Side-chain replacements in a minibinder against plastocyanin

The target is plastocyanin from Planococcus koreensis, possibly a single domain of it: MSSKKFGLMLSAGILMLGACGEETPEAPEAESGAASELLSNGDKTSFVFKEEGEYSIFCEPHPIMEMTVIVEEGADQSGEVAIDIANYAFSENNITVAPGTTIVWTNKEQLEHNVSIK

The starting design is a helical minibinder of 74 residues: QMSIEERKRLIVRLLKEANKNPEAVSWEEIEEVADEFVEIYMEAKELGEDDPRVQRRMERNARRLERLIRRAQQ

Structure prediction before any mutation:
Amino acid sequence: MSSKKFGLMLSAGILMLGACGEETPEAPEAESGAASELLSNGDKTSFVFKEEGEYSIFCEPHPIMEMTVIVEEGADQSGEVAIDIANYAFSENNITVAPGTTIVWTNKEQLEHNVSIK
Amino acid sequence: QMSIEERKRLIVRLLKEANKNPEAVSWEEIEEVADEFVEIYMEAKELGEDDPRVQRRMERNARRLERLIRRAQQ
């Protein structure tokens, strides 16, 4: 008489559907010609910067408003970086970030602005 | 004569003063002078900052900005 062991079979459970949060869409990739919608006071927009290089950023309604994003390996800033749009300007004239960094712009003033990439 | 960058600083000053006294200058008034500045900036890129038409428009725009700043400071 051989003894038999019953294996415990666990089906991939419906119970694993317990995630309550909604997935946040990934930021669009920064590339030449990309532009955000117009931002009202308090609105945000973002781009992810994957490829090394230099990106010229401007505000389409106010093209004198410009900043430069440099993407290079080993940069000190990475992950998610916040930039304010206020005082008729971007809060940074230049920023250097690592590949894969998401930059989030927030409009902090009543004038509408956007983020566009040359 | 005043450069484009110097005139941008007037817009920044107007925004700061209007925040201190929001009843003195409406956001519509601020938007109008900022929009005019953008038109002049674009014209200056085409014709050059030294073009007499650009200079006259810049001077008028600067006087409008300064008037609004003075109003906001009262």

The site is made almost entirely of target loops, chiefly those bearing H62, P63 and I64, then N87 and Y88, and Q110 and L111. The binder lays two helices across them. The first presents I4, K8, I11, V12 and L15, and the second W27, F37, V38 and Y41. Every structure and every change in binding here is computed, and none is measured.

The first design combines I4V and Y41L. The binder's I4 rests against target I64, while Y41 covers both P63 and I64. When the pair is introduced into the starting design, predicted binding is weakened. The variant cannot be placed reliably on the target, so there are no new contacts to read. Both replacements trim side chains around I64, which may leave that nonpolar patch less well covered.

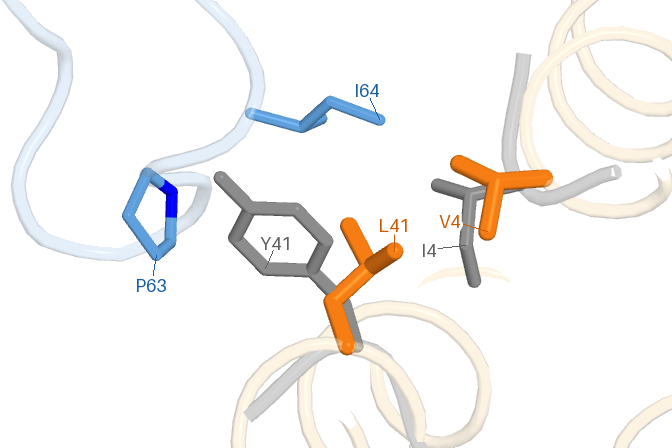
Y41L and I4V beside target P63 and I64, overlaid on the earlier pose, with old side chains gray, new ones orange and target residues blue. Dashes in these pictures mark polar contacts in a single prediction; the text follows the consensus of the predictions, so the two can differ.

M42W puts a large ring on the second helix, where the methionine only grazes target P63. By the prediction, it probably does not alter affinity, and the starting design stays. The variant's position on the target is uncertain, and nothing suggests that the extra bulk finds a use.

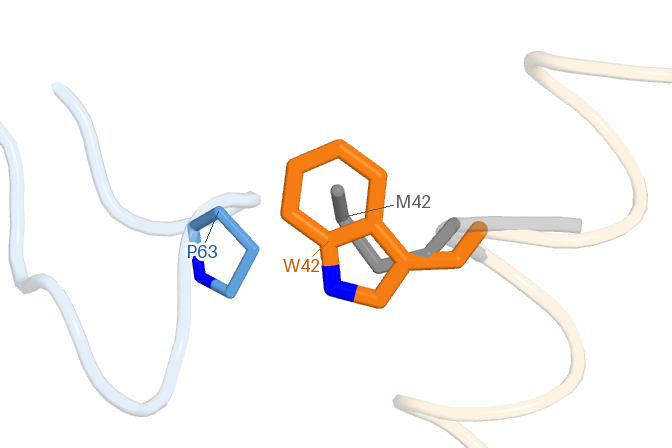
M42W next to target P63.

K8N shortens a first-helix lysine that lies along target I64 and Y88. The computed effect on binding is detrimental. No dependable binding arrangement emerges. Lysine has a long hydrocarbon stem beneath its charge, and a short, polar asparagine probably cannot stand in for it against these two side chains.

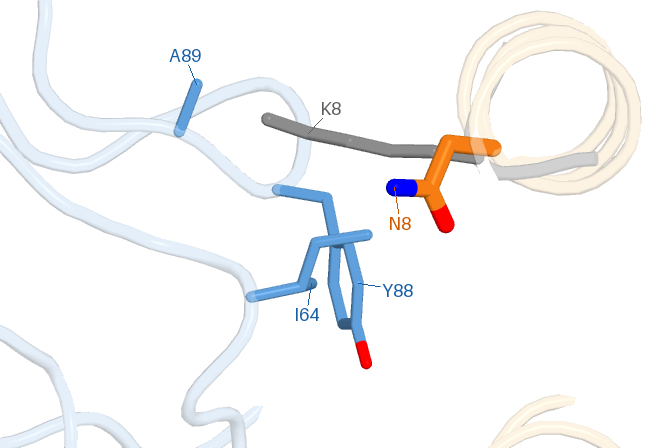
K8N, superposed on the earlier pose, with target I64, Y88 and A89.

Y41K exchanges the ring over target P63 and I64 for a flexible, charged chain. This variant is predicted to bind worse and is dropped. Its docking is unresolved, but aromatic rings sit well against proline, and a lysine would plausibly lose that broad contact while bringing a charge to a nonpolar surface.

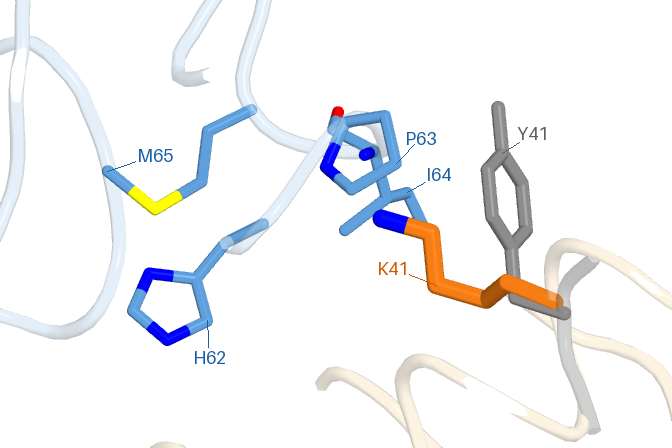
Y41K, laid onto the earlier pose, with target H62, P63, I64 and M65.

E31H and F37A come together on the second helix, where E31 just brushes target L111 and F37 leans on I64 and Y88. The predicted result for binding is a loss relative to the starting design. The modelled complex is too uncertain to inspect. Removing a whole phenyl ring from the interface is the more obvious suspect, though the histidine may contribute.

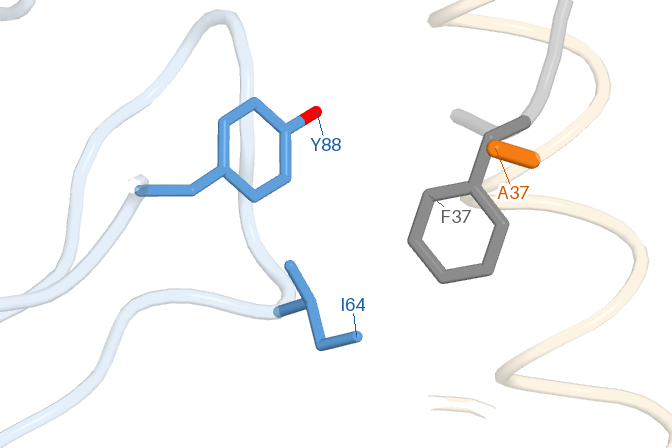
F37A with target I64 and Y88.

The next design pairs L15H with Y41A, changing the leucine that meets target L111 and the tyrosine over P63 and I64. With both present, the binder's hold is expected to loosen. No convincing placement is found. One nonpolar contact turns polar and another is cut back to a methyl group, and either could account for the loss.

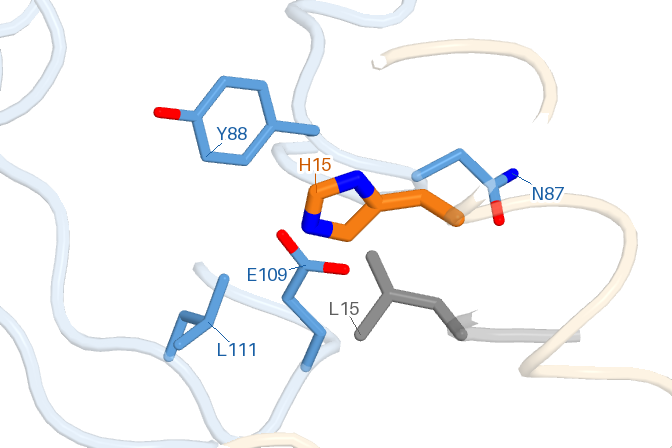
L15H among target N87, Y88, E109 and L111.

V12F enlarges a first-helix valine that sits against target N87. When it goes into the starting design, modelled binding is weakened. Where the variant would sit is unclear. A large, purely nonpolar ring may be a poor partner for the polar amide of N87.

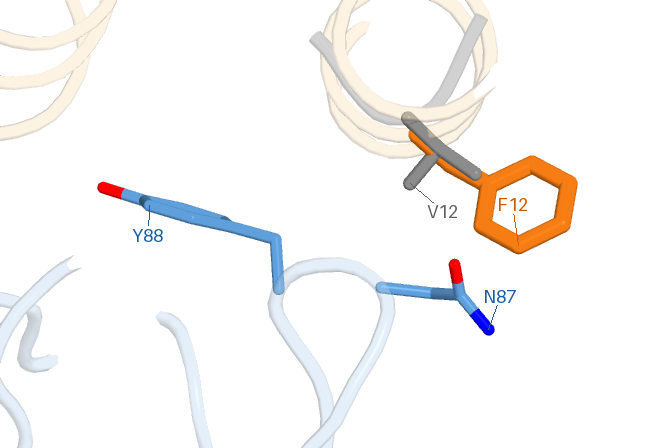
V12F facing target N87 and Y88.

I4V is now paired with Y41H, again altering the isoleucine on target I64 and the tyrosine on P63 and I64. According to the model, this probably lowers affinity. The geometry of the complex is not trustworthy enough to give contacts. Histidine keeps a ring, but a smaller and more polar one, which may cover the patch less well, although the shorter valine could share the blame.

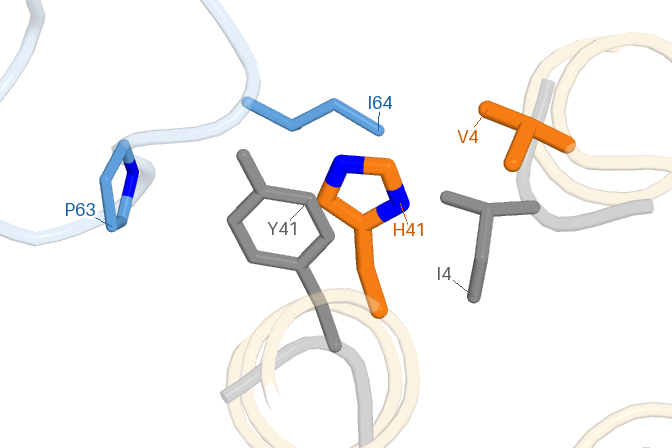
Y41H and I4V with target P63 and I64.

V38S places a small hydroxyl side chain on the second helix, where the valine presses against target H62 and P63. The predicted effect on binding is strongly favorable, and this becomes the best design so far. S38 makes a hydrogen bond to the backbone of target P61. The likely explanation is that serine satisfies a backbone polar group that valine cannot, and its smaller size may also let the helix settle against the loop. The binder's K45 now lies near target K118, a pairing of like charges that does not cancel the gain.

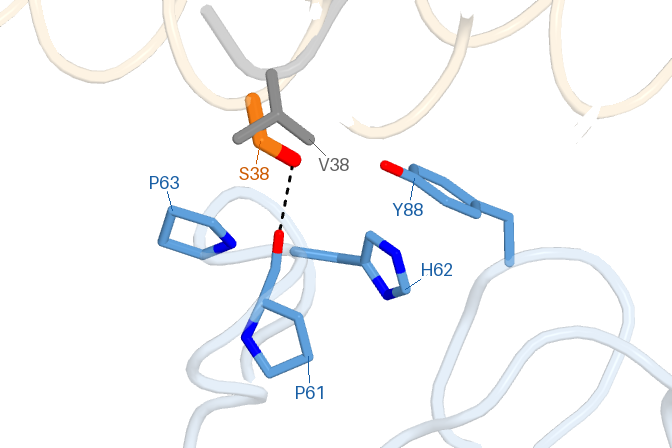
V38S with target P61, H62, P63 and Y88.

With S38 carried forward, V12W and F37V change the valine against target N87 and the phenylalanine, which in this complex rests on I64. The variant is computed to bind far worse and is set aside. W12 lies against N87 and hydrogen-bonds to it, while V37 makes no lasting contact. Target Y88 loses its contact with the binder's L15 and instead hydrogen-bonds to the A34 backbone and to S38, which gives up P61. The new hydrogen bonds apparently do not pay for the lost packing and the lost bond to P61, though the two replacements cannot be judged separately.

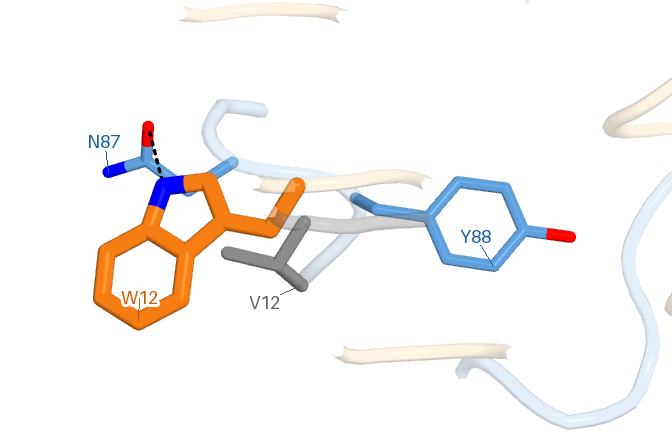
V12W beside target N87 and Y88.

E5D and I11W both fall on the first helix, where E5 makes glancing contact with target I64 and I11 sits against Y88. The prediction for binding is a large loss relative to the best design so far. The binder no longer has a well-defined position. Tryptophan may be too large for the space beside Y88, but a cost from aspartate, a poorer helix former than glutamate, is not excluded.

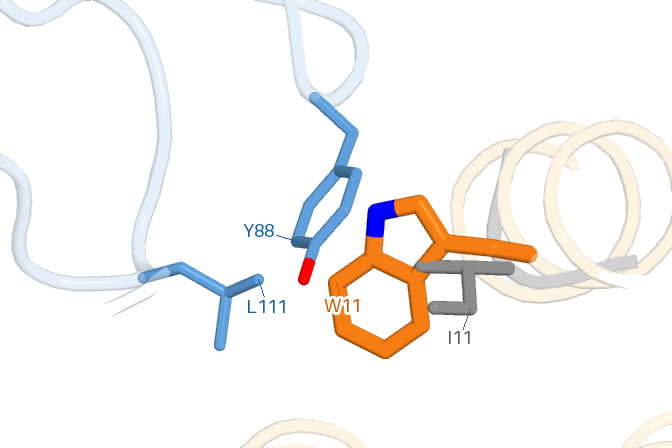
I11W, overlaid on the earlier pose, with target Y88 and L111.

E5Y and F37Y introduce two tyrosines around target I64, which E5 skims and F37 contacts fully. Given both, the hold on the target is predicted to loosen. Each tyrosine lies against I64, the binder's K8 gains a hydrogen bond to the backbone of target Y88, and K45 is no longer near target K118. These all look like benefits, so the contacts do not explain the result.

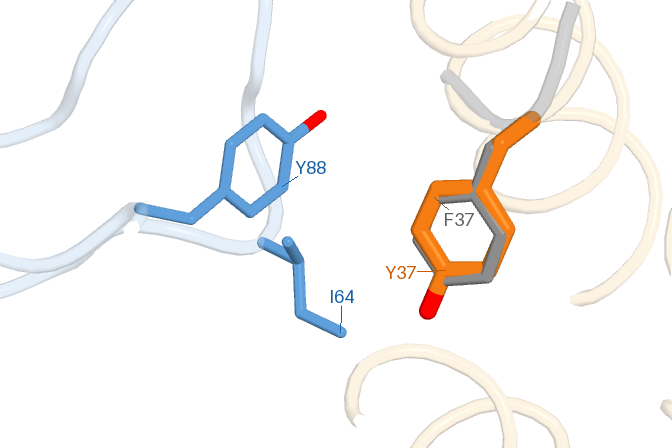
F37Y with target I64 and Y88.

E31D shortens a glutamate that, in the best design so far, lies against target L111 and near the like charge of E112. When it is introduced, predicted binding is essentially unchanged, and E31 stays. The aspartate scarcely reaches L111, which suggests that this contact is worth little here, or that its loss is offset by less repulsion from E112.

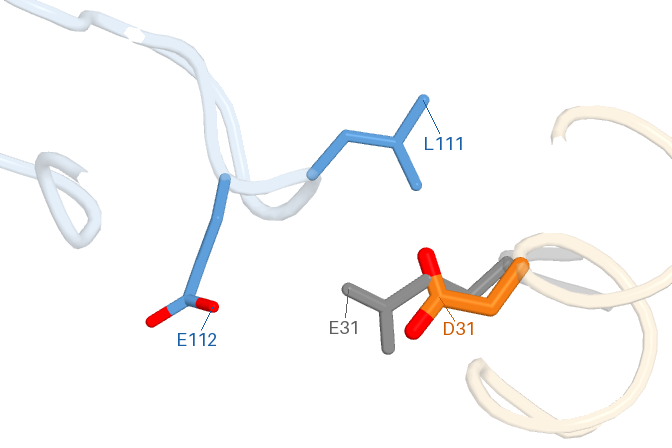
E31D near target L111 and E112.

L15R and W27Y change the leucine that now spans target Y88 and L111 and the tryptophan resting on Q110. In the model, they probably lower affinity by a wide margin. No reliable complex results. Arginine would put a charge between two largely nonpolar side chains, and tyrosine offers less surface than tryptophan, so both may hurt.

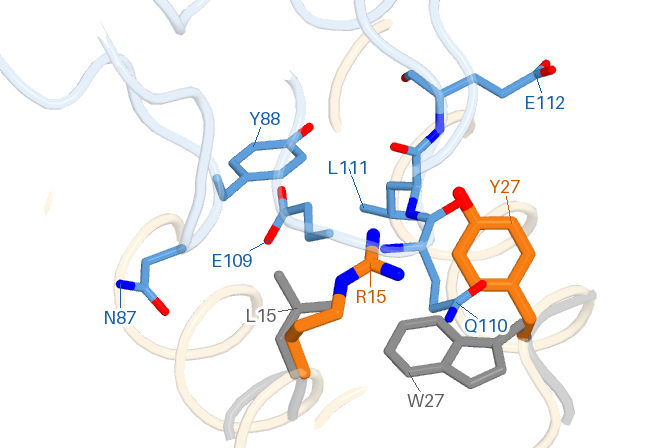
L15R and W27Y, superposed on the earlier pose, with target N87, Y88, E109, Q110, L111 and E112.

L15I reshapes that same leucine on target Y88 and L111, and comes with E32D, at a position with no persistent target contact. The computed effect on binding is favorable, and both join S38 in the best design so far. I15 keeps both partners, and D32 stays out of the interface. Nearby, the binder's I30 now meets target L111, A34 meets Y88, and E31 hydrogen-bonds to H62. The second helix seems to seat more snugly, though which replacement brings this about is not established.

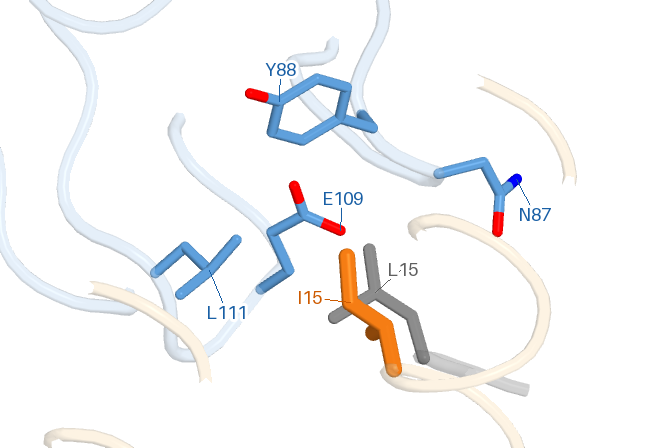
L15I among target N87, Y88, E109 and L111.

A24G lies in a binder loop and L65I in the binder's third helix, and neither original residue is in regular contact with the target. The variant shows no predicted gain or loss and is not kept. The new residues also stay clear of the target, consistent with modest changes away from the binding face.

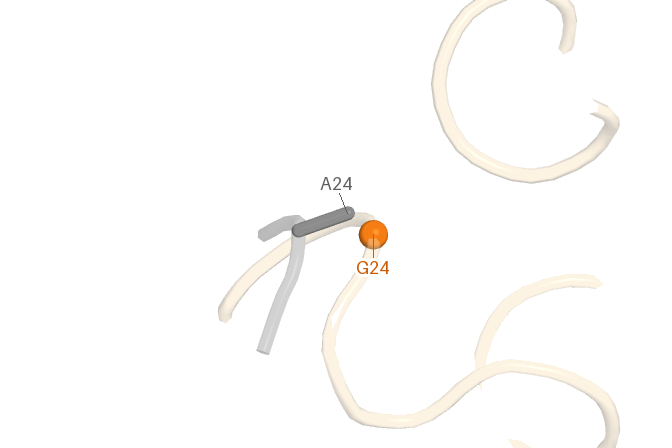
A24G, with no target residue near enough to draw.

A24G is next combined with R7I, which replaces a first-helix arginine that likewise has no stable contact with the target. For binding, the modelled result is a gain over the best design so far, and both replacements are carried forward. Neither I7 nor G24 engages the target, so the contacts offer no explanation. The neutral result of the other A24G design hints at R7I, perhaps acting through the binder's own fold, but R7I is never tested alone.

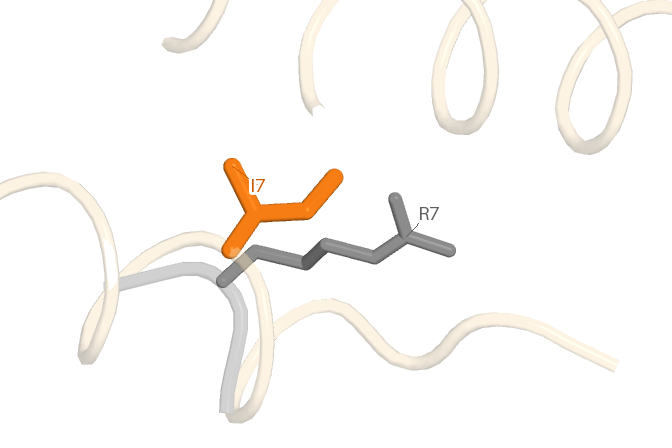
R7I, with no target residue within drawing range.

V12F and E31L change a valine that now only skirts target N87 and Y88, and the glutamate that hydrogen-bonds to H62 while lying against L111. With these present, the binder's hold is expected to loosen greatly, and the design is discarded. Its placement on the target becomes uncertain. Leucine cannot make the bond to H62, and V12F was already unfavorable alone in the starting design, so both plausibly contribute.

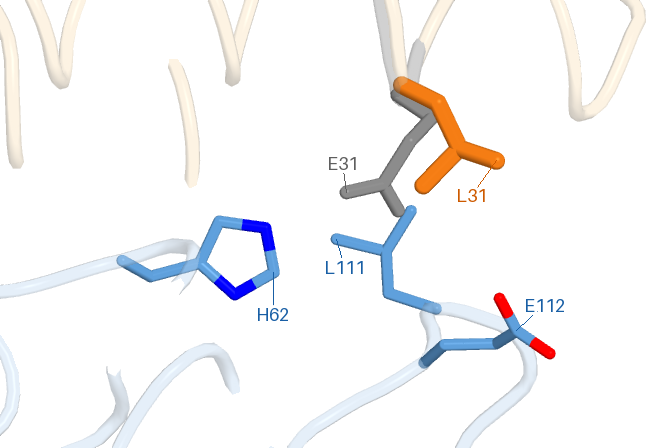
E31L, laid onto the earlier pose, with target H62, L111 and E112.

The best design overall carries R7I, L15I, A24G, E32D and V38S. It is predicted to bind far better than the starting design, and its interface is modelled with confidence.

Its sequence is: QMSIEEIKRLIVRLIKEANKNPEGVSWEEIEDVADEFSEIYMEAKELGEDDPRVQRRMERNARRLERLIRRAQQ

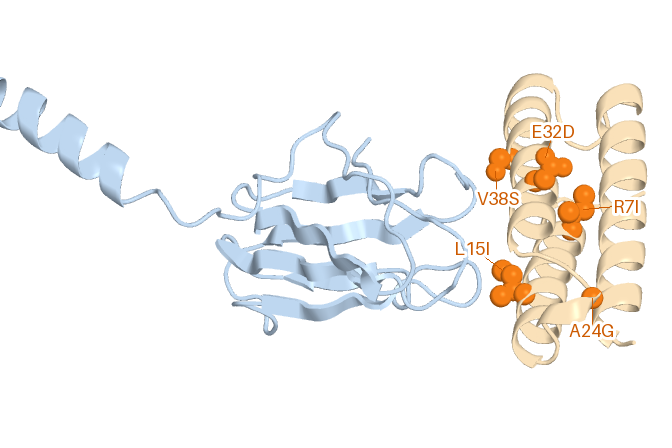
The whole final complex, with the target pale blue, the binder pale orange and the side chains that differ from the start as orange spheres.

What the predictions favor against this target is a mostly nonpolar face over P63, I64, Y88 and L111, with polar groups placed where the target can answer them. The clearest preference is for a small hydrogen-bonding side chain at binder position 38, where serine reaches the backbone of target P61. Around it, the binder's Y41 covers P63 and I64, M42 adds to the cover of P63, and F37 and the long stem of K8 lie against I64. Across the site, the binder's I11, I15 and A34 meet target Y88, while I15, W27 and I30 gather around L111, with W27 also on Q110. Glutamate suits binder position 31 in this final arrangement, lying along target L111 and hydrogen-bonding to H62. I7, G24 and D32 arrive in favorable pairs but have no evident role at the interface.

The predictions disfavor asparagine at binder position 8, phenylalanine at 12 and lysine at 41, each tested alone. With the caution due to paired replacements, they also argue against other substitutes for Y41 or F37, a polar or charged residue at 15, and tryptophan at 11 or 12. Added contacts do not by themselves improve predicted binding, and the favored designs keep the nonpolar cover intact along with the hydrogen bond from S38 to the target's backbone.